Side-chain substitutions in a minibinder for an IPExxxVDY family protein

The starting design is an 89-residue minibinder that lays its strands and loops against an IPExxxVDY family protein from Flavobacteriaceae.

Target sequence: MLFIDSIPYKLGSTFEAISIDLQLVKHFTENLSLYRSYRSSEIYLFGKMFESVCYLWFHNNTLDIVDYVFHKSHYVFIKDSINEELPLEYNLRQDPNINEVRPYTYFNKTAISLVELKREYFKLQVSSIPSMPLIKTD

Starting design: MTFEEVKKEKPANEQFSKKEGDSYFSANVFVDRDEKKAVLAVFDSDNEELQEKFVSAIKDFLKEMLKDYPEYEIIEVHIDDDYDGVFGN

The predicted pose of the binder on its target:
Amino acid sequence: MLFIDSIPYKLGSTFEAISIDLQLVKHFTENLSLYRSYRSSEIYLFGKMFESVCYLWFHNNTLDIVDYVFHKSHYVFIKDSINEELPLEYNLRQDPNINEVRPYTYFNKTAISLVELKREYFKLQVSSIPSMPLIKTD
Amino acid sequence: MTFEEVKKEKPANEQFSKKEGDSYFSANVFVDRDEKKAVLAVFDSDNEELQEKFVSAIKDFLKEMLKDYPEYEIIEVHIDDDYDGVFGN
Repeated sequence: MLFIDSIPYKLGSTFEAISIDLQLVKHFTENLSLYRSYRSSEIYLFGKMFESVCYLWFHNNTLDIVDYVFHKSHYVFIKDSINEELPLEYNLRQDPNINEVRPYTYFNKTAISLVELKREYFKLQVSSIPSMPLIKTD
Repeated sequence: MTFEEVKKEKPANEQFSKKEGDSYFSANVFVDRDEKKAVLAVFDSDNEELQEKFVSAIKDFLKEMLKDYPEYEIIEVHIDDDYDGVFGN
């Protein structure tokens, strides 16, 4: 997926490799922490520049999750653009009708989801860790 | 993937979100098997009463999931970082 290469923070990177531009948000445990990258950061994705707030989740000093928060006005464009880079059977096709099901896929060792947030925002979450099935399905 | 499969690998990550009326609720769960902690990272909301119900439901789910693993501690941590001001809202 080409858009993953546009993200300046690479999954699997160490905290030391990235830390210069990071602001601590919270240490949850000795091994799990959340950082924010730039309060008014921008990201170039899909041929466009977006205002975005970037969060980085580190486990054992390793970047496992990158979140980009966007205004909801970009939702359809970003979702459609991601799906153009995915094989059809891996598209983010979850109905935005919205209970607790979010658009999600796991492809090429990368989990990708779109998560609605408070008010007028959503986040693009990119992770090296597939979603855990916390709900029994059998 | 079952909890046993997750327990043998990296910490599990799951995102919970819900819309109730005009309010949105969001939380991440991380299971850290080295520290034996299930971290419930709760993002800020504009309705505390409904947020408490949302969080309580996730905690009940986690307790059932971890019922055979009494050594695990469930830790609720609230995140109050305000990204809203960045967008000029």

The binder's F30, V39 and A41 cover a hydrophobic patch formed by the target's F28, L32 and W57. Its Y83 and F87 settle around target V53, V69 and Y121, while its first strand runs beside target R102, M132 and L134. All structures and outcomes here are computed, and none has been checked by experiment. Each mutant is compared with the parent sequence, meaning the best design so far.

We begin with F61Y in the binder's helix, which gives a predicted gain. The phenylalanine has no lasting hold on the target. Tyrosine lies against target L134 and I135 and hydrogen-bonds to the L134 backbone, so its hydroxyl probably helps anchor that loop. This mutant becomes the parent sequence.

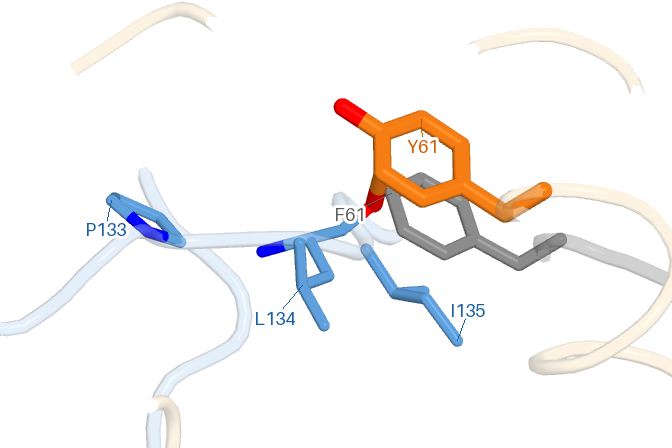
F61Y beside target P133, L134 and I135, with the old side chain gray, the new one orange and target residues blue. The close-ups each come from a single predicted structure, whose polar contacts are dashed; the discussion ignores those that don't recur across predictions.

With M1F, S17L, M65Y and N89T together, predicted affinity falls sharply. Binder F1 reaches target P133, but L17 trades a hydrogen bond to the target's E116 backbone for contact with R102, and Y65 leaves target L134. Position 89 stays off the interface. The blame cannot be assigned to one substitution.

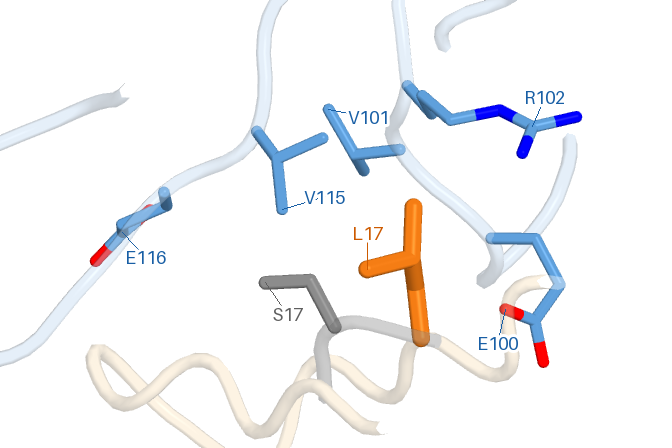
S17L with target R102, V115 and E116.

Y83M scores below the parent sequence. The binder's tyrosine spans target V53, V69, L117, K118 and Y121. Methionine keeps V69 and L117 and adds Y55 but gives up the rest, suggesting that a flexible chain fills this broad site less well.

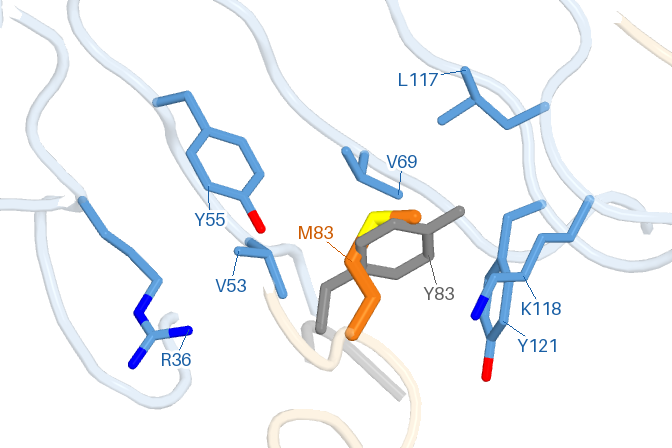
Y83M among target V53, Y55, V69, L117 and Y121.

Next is Y83F, and predicted affinity decreases. The ring retains most of its neighbors but exchanges target V53 for Y55, and binder D44 loses its hydrogen bond to the target's K118 backbone. The hydroxyl may help position the ring, although no hydrogen bond is seen for it in the parent sequence.

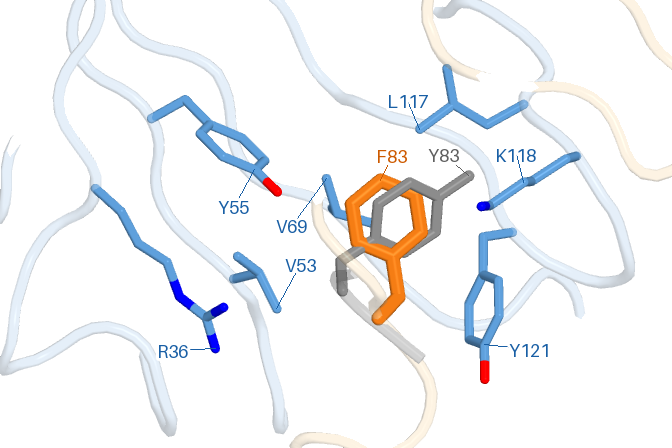
Y83F with target V53, Y55, K118 and Y121.

M65F brings a predicted loss. The binder's methionine rests against target L134, and phenylalanine, like tyrosine earlier, does not. A flexible side chain seems to reach this leucine more easily than a rigid ring.

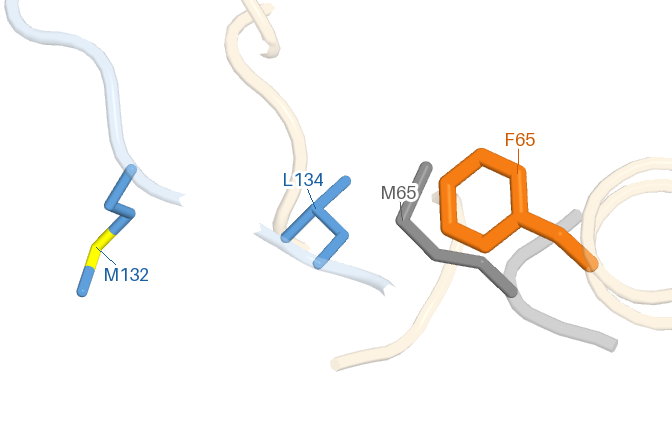
M65F near target M132 and L134.

The combination of E14F, I58P, H78Y and G88L scores below the parent sequence. Binder F14 still touches target M132, but lacks the glutamate's salt bridge to R102 and hydrogen bonds to S131 and the M132 backbone. The other positions have little or no target contact, though proline could disturb the binder's helix.

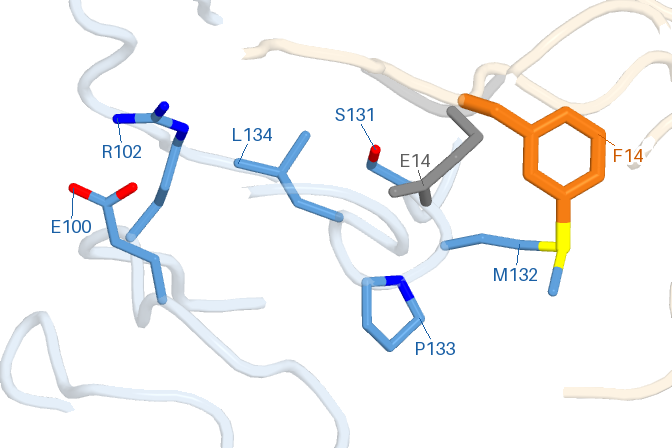
E14F with target R102, S131 and M132.

When Q15Y, F30T, D32S and D44T arrive together, predicted affinity falls. Binder Y15 loses a hydrogen bond to target K123, while S32 preserves one to H59. The small T30 keeps only target L32, abandoning H59, I65 and I129, and T44 cannot form the salt bridge to K118. Any of these losses could contribute.

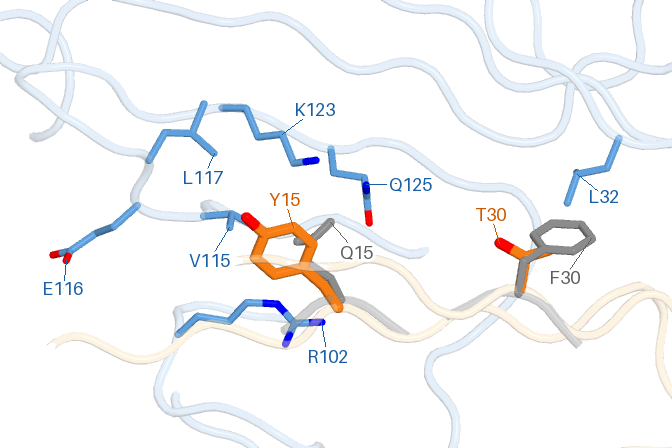
Q15Y and F30T with target L32, R102, V115 and K123.

V77P produces a predicted loss. Proline stays against target F28 but leaves K26, and nearby binder I79 parts from target L34. Proline's constrained backbone and missing amide hydrogen may suit this binder strand poorly.

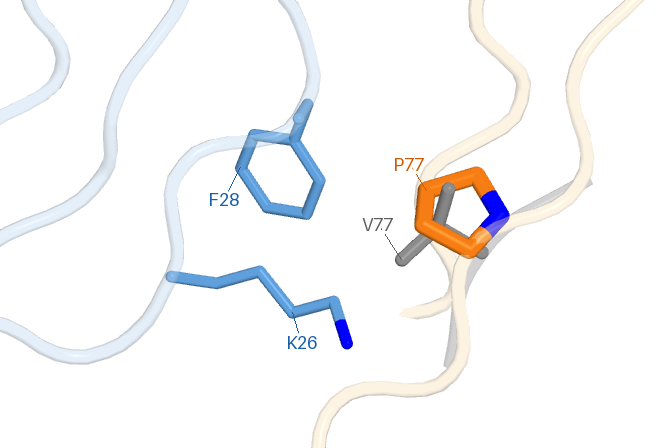
V77P beside target K26 and F28.

For N13H, A57G, I58L and Y83E, predicted affinity decreases. The binder sits differently, and its E83 makes none of the tyrosine's contacts, as might be expected of a charge at a largely hydrophobic site. Binder H13 keeps target I65 and adds D64, but loses I129 and a hydrogen bond to Q125. Positions 57 and 58 remain away from the target.

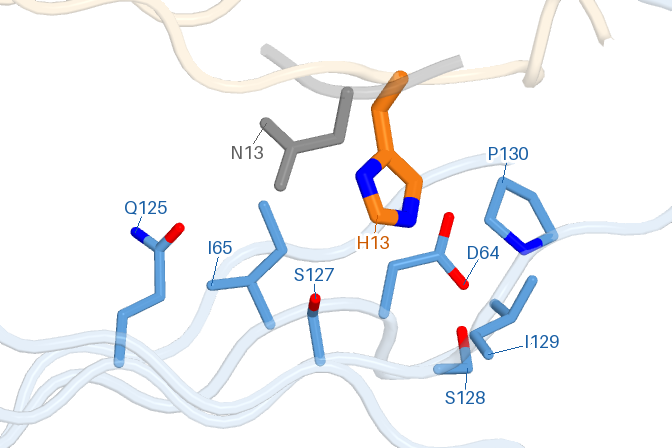
N13H with target D64, I65, Q125 and I129.

A mutant carrying E14Q, E35G, Y61F and V86I scores below the parent sequence. Binder Q14 keeps its hydrogen bonds but has no charge to pair with target R102. Glycine at 35 drops the hydrogen bonds to target T29 and N31, and F61 drops the one to L134. These polar losses plausibly outweigh binder I86's added contact with target R36.

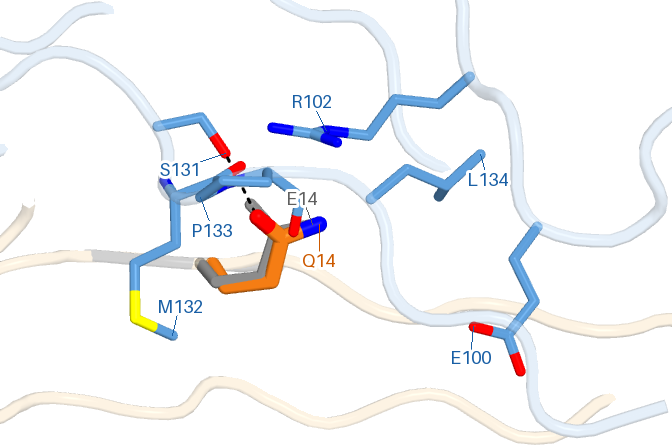
E14Q with target R102, S131 and M132.

With A41T, predicted affinity falls. Both residues touch target F28 and W57, but binder N28 now parts from W57. A branched, polar side chain may crowd this aromatic patch, although its own contacts do not explain the result.

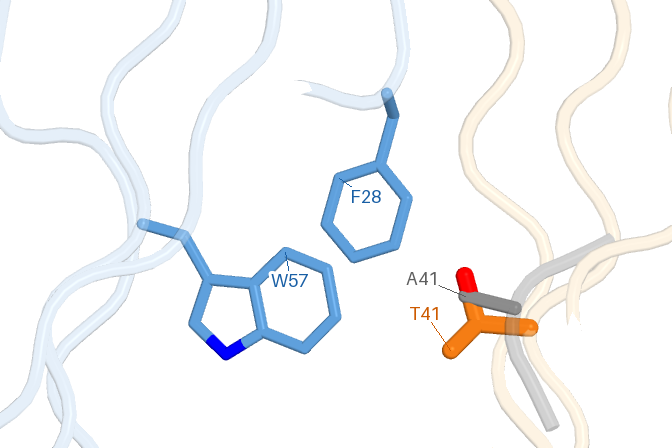
A41T against target F28 and W57.

D32Q comes out as a predicted loss. The binder's aspartate hydrogen-bonds to target H59, whereas the longer glutamine turns to T29 and L32. The new hydrogen bond to T29 apparently does not compensate.

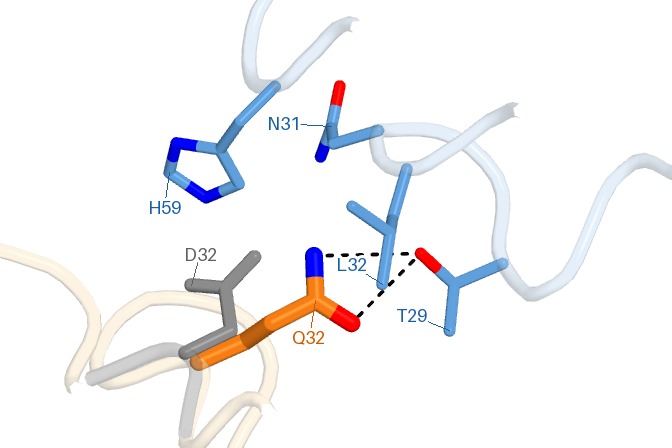
D32Q among target T29, L32 and H59.

After L62D, predicted affinity decreases. Either residue only grazes target L134, so direct contacts say little. Replacing a leucine with a charge could unsettle the binder's helix.

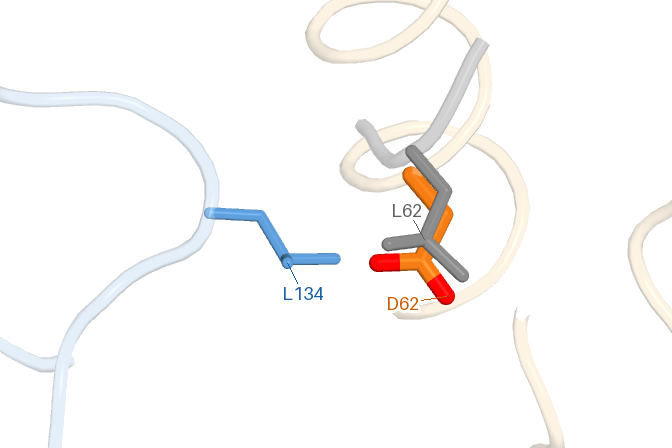
L62D near target L134.

D81L scores below the parent sequence. The binder's aspartate forms a salt bridge with target R36, hydrogen-bonds to Y55 and touches V25. Leucine merely leans on Y55, which suggests that this spot needs the carboxylate's polar interactions.

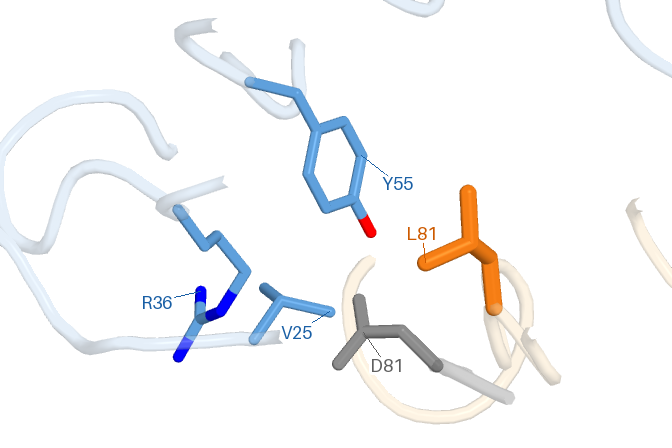
D81L with target V25, R36 and Y55.

Combining F3I, E14L, Y83N and D84E gives a large predicted loss. Binder L14 keeps only nonpolar contact with target M132, N83 largely vacates the tyrosine's site, and E84 fails to keep the salt bridge to target R119. Position 3 loses a faint contact. Several anchors go at once, so their shares are unknown.

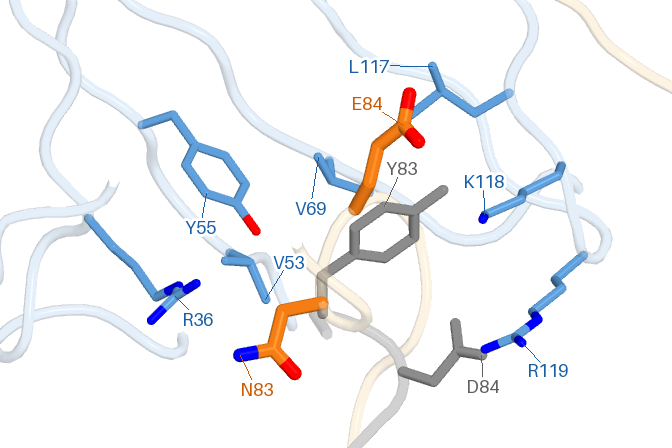
Y83N and D84E with target V53, V69, L117 and R119.

With N13F, predicted affinity rises. Phenylalanine gives up the hydrogen bond to target Q125, but keeps I65 and I129 and extends to P130 and S131. Its backbone hydrogen-bonds to that of target M132, and binder K10 gains a salt bridge to target D64. The larger nonpolar ring probably seats this loop against the binder's strand. This mutant is the new parent sequence.

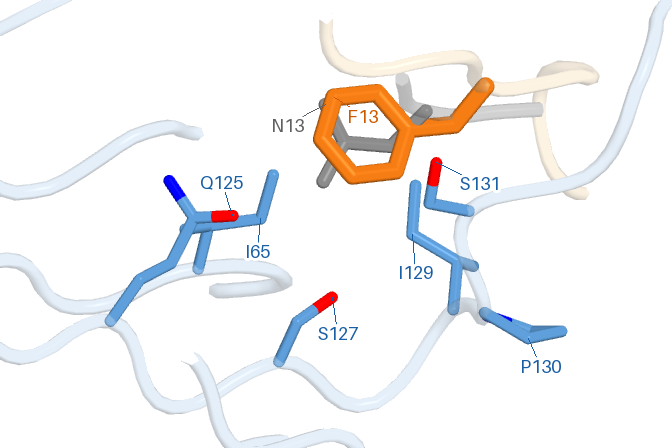
N13F with target I65, Q125, I129, P130 and S131.

The set Q15E, Y24K, Y61R and V77S scores above the parent sequence. Binder E15 replaces hydrogen bonds to target R102 and Q125 with a salt bridge to R102 and a hydrogen bond to S113. Binder K24 loses a hydrogen bond to target E116 but lies along E116, L117 and K118. Binder R61 keeps only target I135, without the tyrosine's hydrogen bonds, and S77 keeps only target F28. The new charge pair is a plausible contributor, but no substitution is tested alone. All four are carried forward.

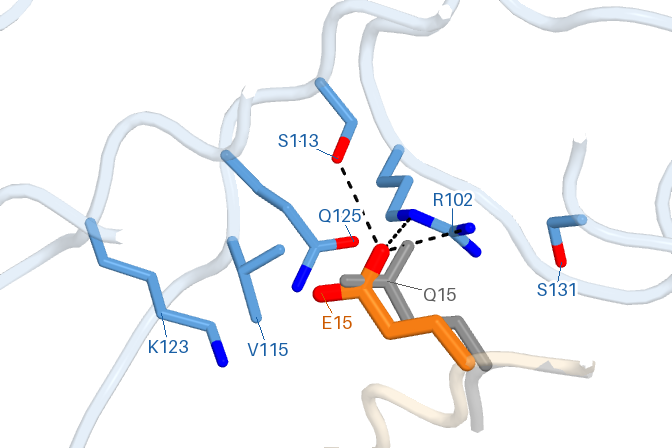
Q15E with target R102, S113 and Q125.

That mutant is the best overall, with a confidently modelled interface and predicted affinity far above the start. It differs from the starting design by N13F, Q15E, Y24K, F61R and V77S.

Final design: MTFEEVKKEKPAFEEFSKKEGDSKFSANVFVDRDEKKAVLAVFDSDNEELQEKFVSAIKDRLKEMLKDYPEYEIIESHIDDDYDGVFGN

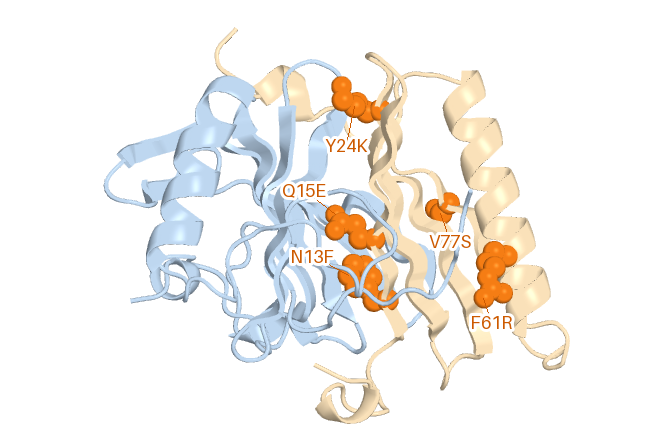
The whole final complex, with the target pale blue, the binder pale orange and side chains that differ from the start as orange spheres.

So what does this target want? The predictions favor nonpolar cover for its hydrophobic patches: phenylalanine at binder position 13 against target I65 and I129, tyrosine at 83 among target V53, V69, L117 and Y121, a small alanine at 41 against target F28 and W57, and a flexible methionine at 65 beside target L134. Binder F30 and F87 also carry the interface, though neither is tested alone. At binder position 61, tyrosine scores above phenylalanine, yet arginine serves in the best combination.

Around these patches, the predictions favor acidic partners: binder D81 for target R36 and Y55, and binder D32 for target H59. Evidence from combined substitutions also supports binder D44 by target K118, D84 by target R119, and glutamates at 14 and 15, with E15 pairing with target R102 in the final design. They argue against replacing binder Y83, even with phenylalanine, and against rings at 65, threonine at 41, aspartate at 62, proline at 77, or a nonpolar side chain in place of D81.